# A nanobody against a flavodoxin domain-containing protein

The nanobody covered a patch of strands and neighbouring loops on a flavodoxin domain-containing protein from Ornithinibacillus caprae. Isoleucines, a proline and a phenylalanine gave this surface its hydrophobic character, with polar and charged side chains around them. Every structure here was predicted, and every outcome came from comparing computed interfaces, with nothing measured.

Target sequence: MFIENGGDLNTIIIYATKHGTVEKAVSLLKRNLKGNIIIANVNKHVPSLEIFDTVIIGGSIYYGKVQKELTQYMKKNSRLLLTKRLGLFLCAGHPNPQQRKIEMENAFPKEILEHALLTSSPT

Starting nanobody, numbered sequentially along the chain: QVQLQESGGGLVQAGGSLRLSCAASGSLRNIFAVGWYRQAPGKLRELVAAITSNGRPKYADSVKGRFTISRDNAKNTVYLQMNSLKAEDTAVYYCNALDFGGEEATEYWGQGTQVTVSS

In silico complex, binder last:
Amino acid sequence: MFIENGGDLNTIIIYATKHGTVEKAVSLLKRNLKGNIIIANVNKHVPSLEIFDTVIIGGSIYYGKVQKELTQYMKKNSRLLLTKRLGLFLCAGHPNPQQRKIEMENAFPKEILEHALLTSSPT
Amino acid sequence: QVQLQESGGGLVQAGGSLRLSCAASGSLRNIFAVGWYRQAPGKLRELVAAITSNGRPKYADSVKGRFTISRDNAKNTVYLQMNSLKAEDTAVYYCNALDFGGEEATEYWGQGTQVTVSS
Repeated sequence: MFIENGGDLNTIIIYATKHGTVEKAVSLLKRNLKGNIIIANVNKHVPSLEIFDTVIIGGSIYYGKVQKELTQYMKKNSRLLLTKRLGLFLCAGHPNPQQRKIEMENAFPKEILEHALLTSSPT
Repeated sequence: QVQLQESGGGLVQAGGSLRLSCAASGSLRNIFAVGWYRQAPGKLRELVAAITSNGRPKYADSVKGRFTISRDNAKNTVYLQMNSLKAEDTAVYYCNALDFGGEEATEYWGQGTQVTVSS
């Protein structure tokens, strides 16, 4: 539940969207996090990750997959991402917990998913 | 738009010191971070030091204890004091600013200044 007690963490939320729905969810997530928070759309510009302590990555499921650009980003940047405190989310997750686990496994590369400290599929 | 102007690069003997300056101009409504990256030939560009909006400096492990980043808000300038320089510090040093003045991040880069450390 708690976002880190030291409210000085630098956090980036990297998201993918097709229809604008994820942007609203990301804005709500930002308001509920402490520290310095920046938002980046993976289809536009994602700044250098080195200054961030925490990286949160996510988007919506579309036909059982997240957008290809998000998957490509995670694969390209996996070495650096594996050095970060990593959170993952999916929008519109299945209400069944076992199905939500499958959605997460299908959406995120295995090494990224195994590294993550938090995963969320909001209901 | 933000423009970044670096100065202070040059040739220096190993063990010596240099101070880099980065003056920022233009409209800076929300600066998330400002700092220094460097790129040596044949290597990827790497973070050297940055100050984020929370005021806390961040350093690459390779420069901790030798380099100090500081900011003069009155002059809108960021400094990198580089002490105990080593040959591996030879690189082009770039000033970088990450501006969060809207819905999306905007990243600005200076032109770079060469630092060469001779033995």

## p.Phe32Leu + p.Glu104Met + p.Glu107Lys

Introducing p.Phe32Leu + p.Glu104Met + p.Glu107Lys sharply lowered predicted binding. In the starting design, CDR1 Phe32 lay against the target's Ile37, Ile38, Ile51 and Phe52. In CDR3, Glu104 formed a salt bridge with target Lys44, and Glu107 hydrogen-bonded to target His45. The candidate could not be placed reliably, perhaps because it gave up an aromatic ring and both acids at once.

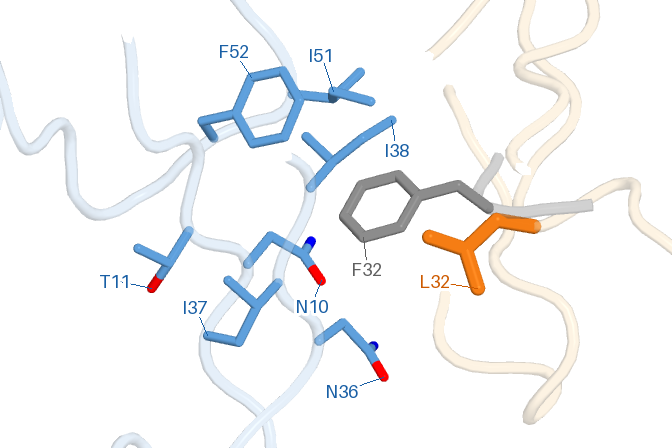
Close-up of p.Phe32Leu laid onto the earlier pose near target Ile38, Ile51 and Phe52, with the old side chain gray, the new one orange and target residues blue. Throughout, dashed lines are the polar contacts of just the one model drawn; only those that persist from model to model count as bonds in the text.

## p.Ala33Val + p.Asn54Lys + p.Glu104Asp

Candidate p.Ala33Val + p.Asn54Lys + p.Glu104Asp was predicted to be strongly affinity-lowering. Binder Ala33 had grazed target Ile51, CDR2 Asn54 had hydrogen-bonded to the backbone of target Asp8, and binder Glu104 had paired with target Lys44. Without a dependable model of the new complex, the cause remained open.

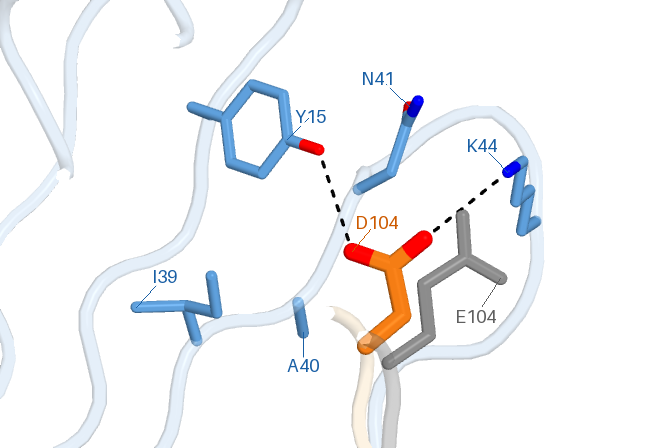
The p.Glu104Asp site beside target Tyr15, Asn41 and Lys44.

## p.Phe32Leu + p.Asn54Ala + p.Glu107Tyr

When the binder took on p.Phe32Leu + p.Asn54Ala + p.Glu107Tyr, the result was a large loss of predicted binding. No convincing pose emerged. Alanine lacked a side chain able to hydrogen-bond to target Asp8, leucine offered less surface than phenylalanine, and tyrosine removed the charge beside target His45. Any of these could have contributed.

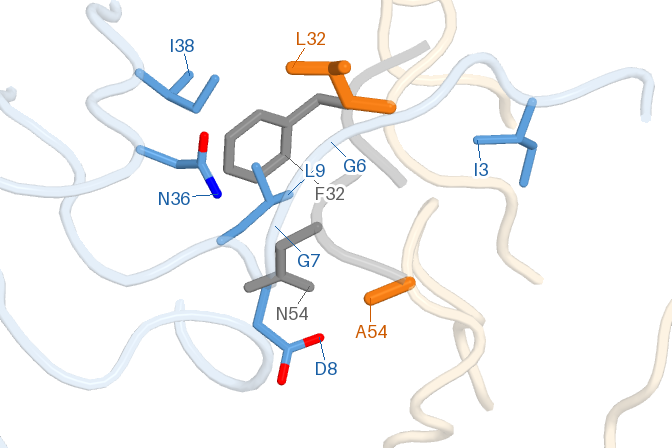
Substitutions p.Phe32Leu + p.Asn54Ala near target Asp8, Asn36 and Ile38.

## p.Lys58Arg + p.Glu103Leu

Introducing p.Lys58Arg + p.Glu103Leu left predicted binding about the same. In CDR2, Arg58 kept the salt bridge to target Asp53 and exchanged packing against target Ile51 for a hydrogen bond to its backbone. CDR3 Leu103 settled against target Glu23 and Ile39, where glutamate had only brushed the latter. Contacts lost elsewhere may have offset this, and the starting design remained the best so far.

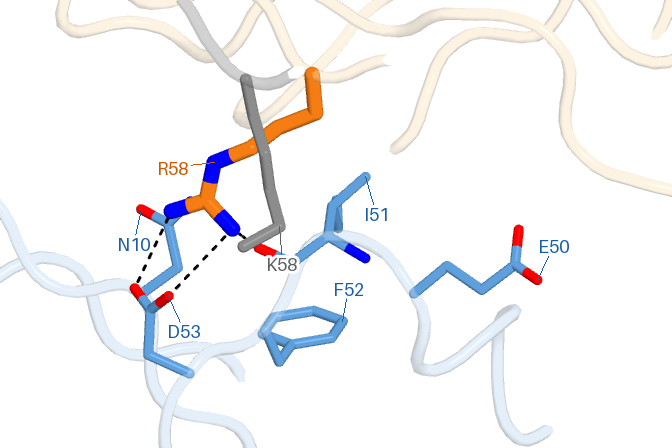
The p.Lys58Arg site with target Ile51 and Asp53.

## p.Asn54Tyr + p.Glu107Leu

Candidate p.Asn54Tyr + p.Glu107Leu was computed to be severely affinity-lowering. Both original residues had made hydrogen bonds, to target Asp8 and His45 respectively. A bulky ring and an aliphatic chain plausibly suited those polar sites poorly, although the pose was too uncertain to tell.

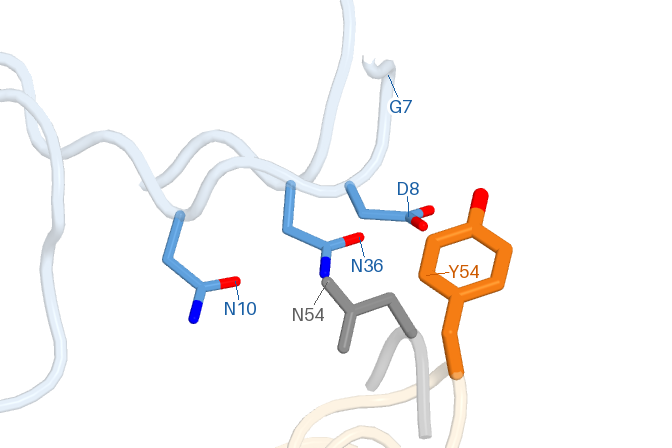
Substitution p.Asn54Tyr laid onto the earlier pose near target Asp8 and Asn36.

## p.Thr52Phe + p.Phe100Pro

With p.Thr52Phe + p.Phe100Pro, the binder showed an improvement in predicted binding. CDR2 Thr52 had touched target Asn10, and the larger phenylalanine also reached target Ile51. CDR3 Pro100 gave up most of the old ring's contact with target Ile38. Binder Glu107 gained hydrogen bonds to target Ser48, while binder Ser53 and Asn54 lost their bonds to the target. Covering the isoleucine may have helped, but neither substitution was tested alone. Both were carried forward.

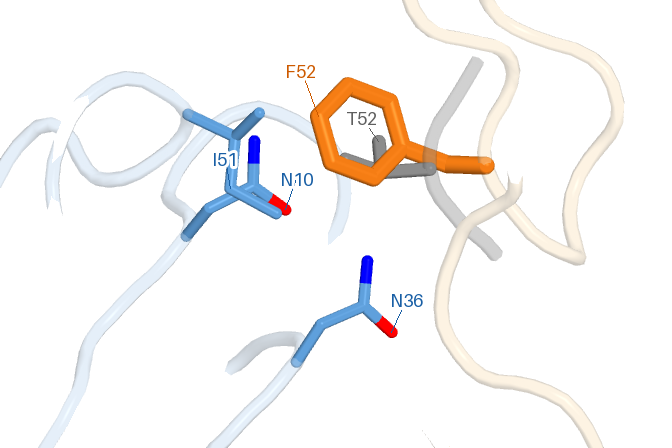
The p.Thr52Phe site beside target Asn10 and Ile51.

## p.Pro100Trp + p.Glu107Leu

Introducing p.Pro100Trp + p.Glu107Leu greatly lowered predicted binding and left no reliable pose. Leucine could not reproduce the hydrogen bonds from binder Glu107 to target His45 and Ser48. Tryptophan might also have been hard to accommodate where proline had skimmed target Ile38.

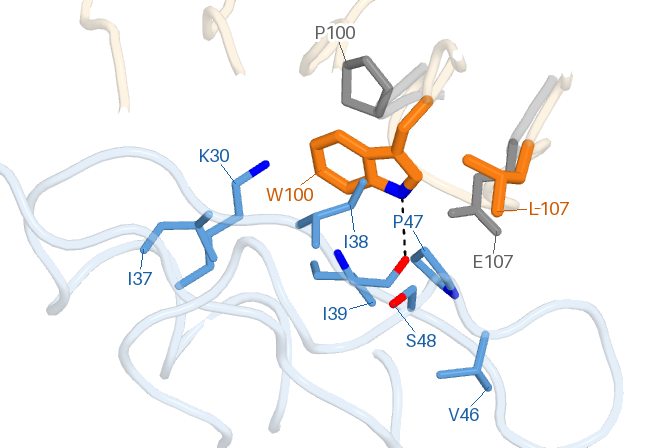
Substitutions p.Pro100Trp + p.Glu107Leu near target Ile38, Pro47 and Ser48.

## p.Lys58Arg + p.Glu104Asp

Candidate p.Lys58Arg + p.Glu104Asp was predicted to be affinity-enhancing. Binder Arg58 again engaged target Asp53 and the backbone of Ile51. The shorter Asp104 kept the binder's salt bridge to target Lys44, added packing against target Tyr15 and Asn41, and hydrogen-bonded to the tyrosine. Aspartate was therefore acceptable here, despite its earlier appearance in a losing combination. This became the best design so far.

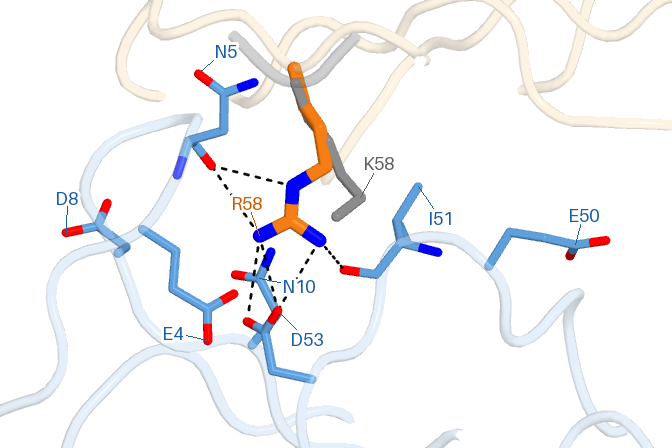
The p.Lys58Arg site near target Glu50, Ile51 and Asp53.

## p.Phe32Leu + p.Leu98Ile

When the binder took on p.Phe32Leu + p.Leu98Ile, predicted binding hardly changed. Binder Leu32 kept target Asn36 and Ile38, lost Asn10 and Ile51, and picked up target Phe52. CDR3 Ile98 traded target Ile38 for Ile51. The pair seemed to redistribute coverage of the same hydrophobic patch, and it was not retained.

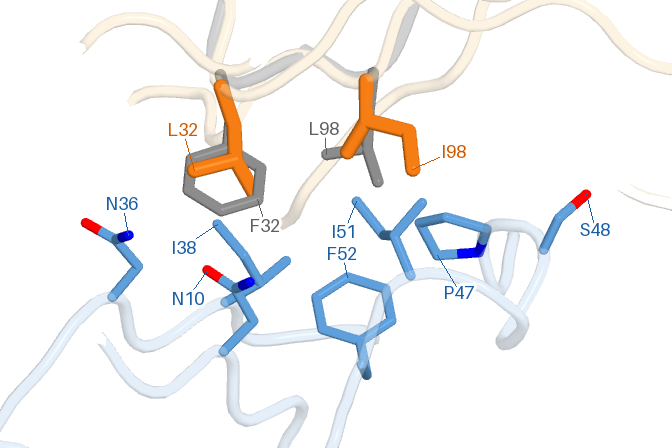
Substitutions p.Phe32Leu + p.Leu98Ile around target Ile38, Ile51 and Phe52.

## p.Arg58Lys + p.Glu103Leu

Introducing p.Arg58Lys + p.Glu103Leu left modelled binding essentially intact. Lysine preserved the bridge to target Asp53 but lost the backbone hydrogen bond to target Ile51, and leucine again met target Glu23 and Ile39. Either positive side chain apparently served at binder position 58. The best design so far stood.

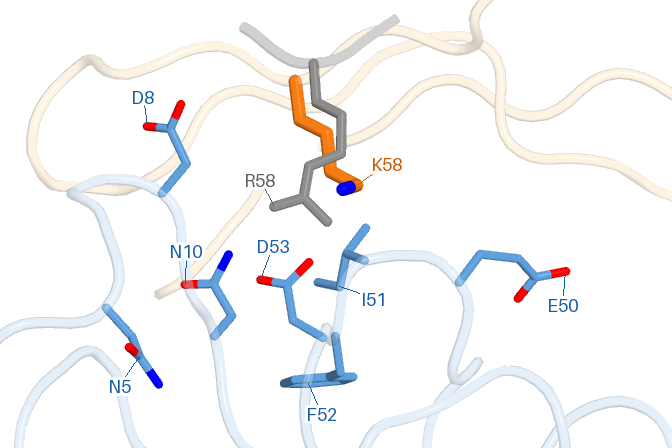
The p.Arg58Lys site with target Ile51 and Asp53.

## p.Phe32Ser + p.Arg58Leu + p.Glu107Arg

Candidate p.Phe32Ser + p.Arg58Leu + p.Glu107Arg was predicted to be strongly affinity-lowering, and its position on the target was unresolved. The likely costs were a small polar residue on the hydrophobic patch, no positive charge at binder position 58 for target Asp53, and a reversed charge beside target His45.

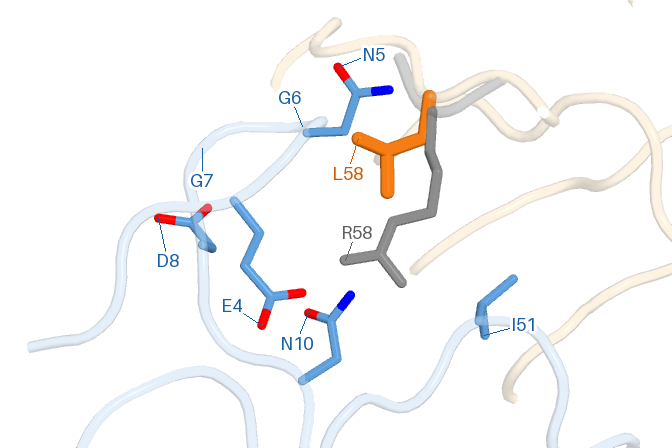
Substitution p.Arg58Leu laid onto the earlier pose near target Asn10 and Ile51.

## p.Ala33Ile + p.Asn54Met + p.Arg58Asn

With p.Ala33Ile + p.Asn54Met + p.Arg58Asn, the binder suffered a large loss of predicted binding. Binder Ala33 and Asn54 had only glancing contacts, whereas Arg58 had paired with target Asp53. Losing that charge, or crowding from the larger side chains, could explain it, but no trustworthy pose distinguished these possibilities.

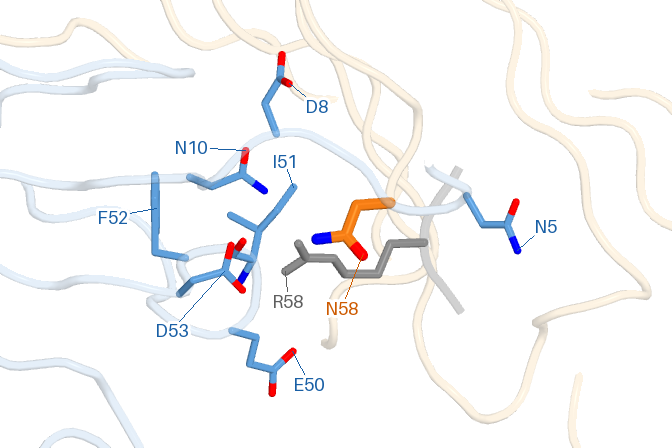
The p.Arg58Asn site beside target Ile51 and Asp53.

## p.Phe52Tyr + p.Arg56Lys + p.Leu98Tyr

Introducing p.Phe52Tyr + p.Arg56Lys + p.Leu98Tyr lowered predicted binding. Binder Tyr52 added a hydrogen bond to the backbone of target Ile51, and binder Lys56 exchanged contact with target Gly6 for a salt bridge to Asp8. However, binder Tyr98 lost target Phe52, binder Asp104 left target Tyr15, and the backbone bond between binder Ala105 and target Ile39 disappeared. A larger residue at 98 may have displaced CDR3, outweighing the CDR2 gains.

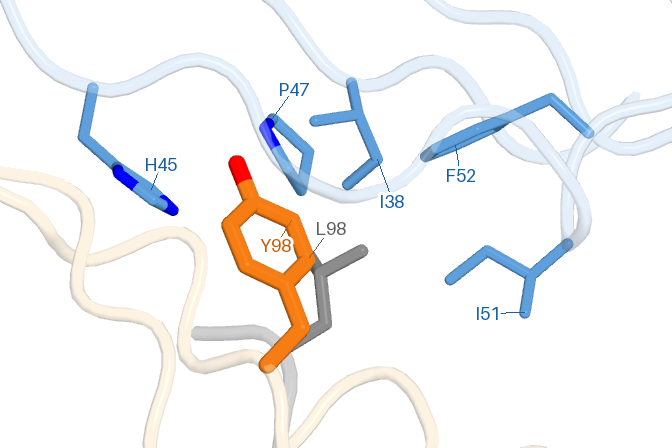
The p.Leu98Tyr site among target Ile38, Pro47 and Phe52.

## p.Ala50Tyr + p.Asp104Asn

Candidate p.Ala50Tyr + p.Asp104Asn was computed to be affinity-lowering. CDR2 Tyr50 packed against target Ile51 and bonded to its backbone, but binder Phe52 lost that residue. Binder Asn104 found backbone hydrogen bonds at target Asn41 and His45, while giving up target Tyr15 and the salt bridge to Lys44. Neutral bonds may have been a poor exchange for the charge pair.

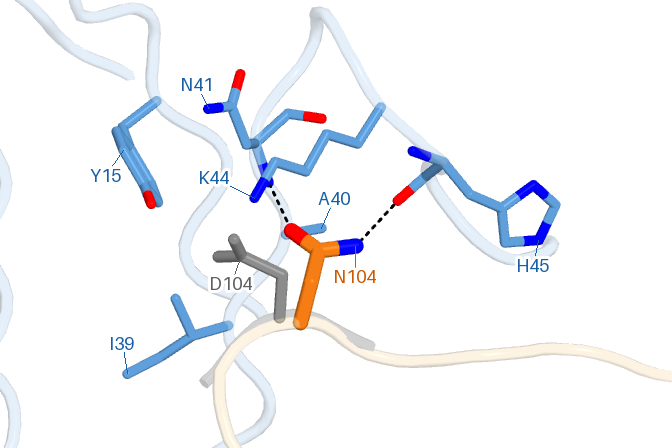
The p.Asp104Asn site near target Asn41, Lys44 and His45.

## p.Asp99Leu + p.Gly102Pro + p.Glu103Leu

When the binder took on p.Asp99Leu + p.Gly102Pro + p.Glu103Leu, predicted binding improved. CDR3 Leu99 and Pro102 lightly touched target Ile38 and Ile39 respectively, where their predecessors had no steady contact. Binder Leu103 packed against target Glu23, and its backbone hydrogen-bonded to target Tyr15, which binder Asp104 released. Proline may have stiffened the loop, and shedding acids may have eased its approach to hydrophobic surface. All three substitutions were carried forward, their separate contributions unknown.

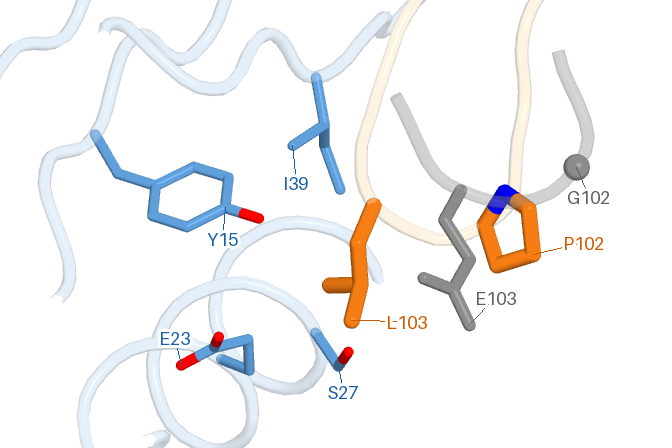
Substitutions p.Gly102Pro + p.Glu103Leu beside target Tyr15, Glu23 and Ile39.

## p.Pro100Ile + p.Glu107Asp

Introducing p.Pro100Ile + p.Glu107Asp left predicted binding about level. Isoleucine rested against target Ile38, as proline by then did. Aspartate kept the hydrogen bond to target His45 but no longer reached Pro47 or Ser48, suggesting that the acid mattered more than its length. Neither substitution was kept.

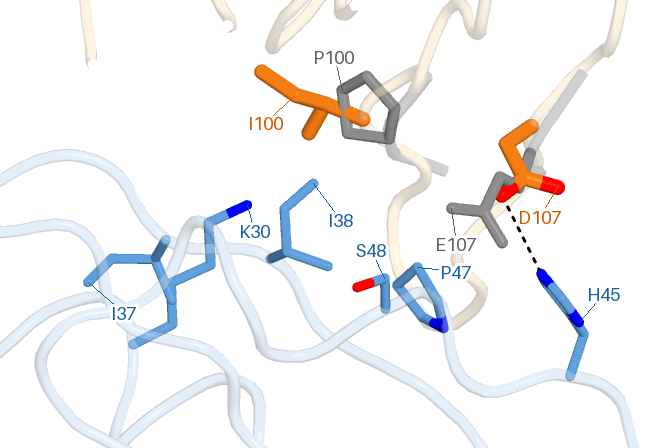
Substitutions p.Pro100Ile + p.Glu107Asp near target Ile38 and His45.

## p.Asn54Gln + p.Leu99Pro

Candidate p.Asn54Gln + p.Leu99Pro was predicted to be affinity-lowering. Binder Gln54 gained a hydrogen bond through its backbone to target Asn36. Binder Pro99 still grazed target Ile38, but binder Leu98, Pro100 and Ala105 all lost their packing against it. Consecutive prolines may have bent CDR3 away from that side chain.

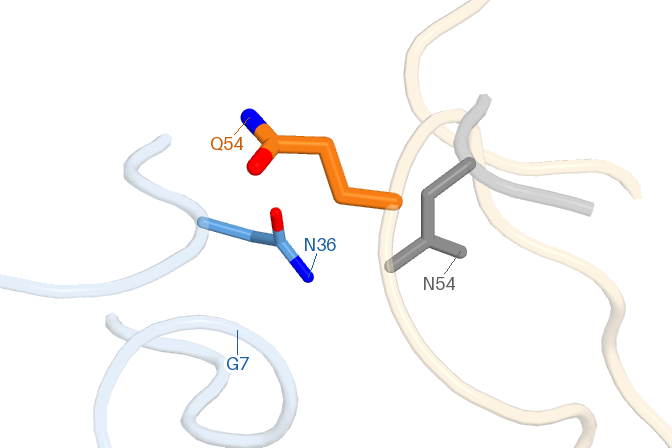
The p.Asn54Gln site with target Gly7 and Asn36.

## The final design

The best design overall carried p.Thr52Phe + p.Lys58Arg + p.Asp99Leu + p.Phe100Pro + p.Gly102Pro + p.Glu103Leu + p.Glu104Asp. Its predicted binding was far better than the starting nanobody's, and its interface was modelled with confidence.

Final sequence: QVQLQESGGGLVQAGGSLRLSCAASGSLRNIFAVGWYRQAPGKLRELVAAIFSNGRPRYADSVKGRFTISRDNAKNTVYLQMNSLKAEDTAVYYCNALLPGPLDATEYWGQGTQVTVSS

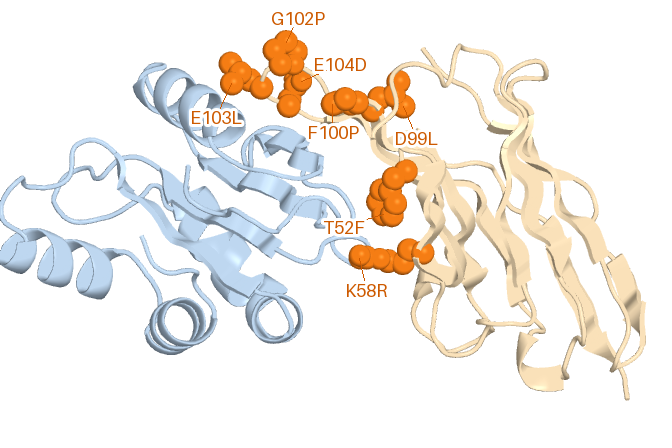
The whole final complex, with the target pale blue, the binder pale orange and side chains that differ from the start as orange spheres.

## What the predictions favoured

The predictions favoured hydrophobic cover over the target's Ile38, Pro47, Ile51 and Phe52. The binder supplied it through Phe32, Phe52, Leu98, Pro100, Ala105 and framework Leu47, and tolerated leucine at 32 together with isoleucine at 98. The preferred CDR3 also carried Leu99, Pro102 and Leu103, with backbone hydrogen bonds to target Tyr15 and Ile39.

Around that patch, the favoured binder had arginine or lysine at 58 for target Asp53, an acid at 104 for target Lys44, and glutamate or aspartate at 107 for target His45. Every candidate that removed one of these charges fared worse, as did those that enlarged binder Ala33 or Ala50, replaced Asn54, or put tyrosine at 98 or proline at 99. Because those substitutions always came with others, the case for avoiding each one remained an inference.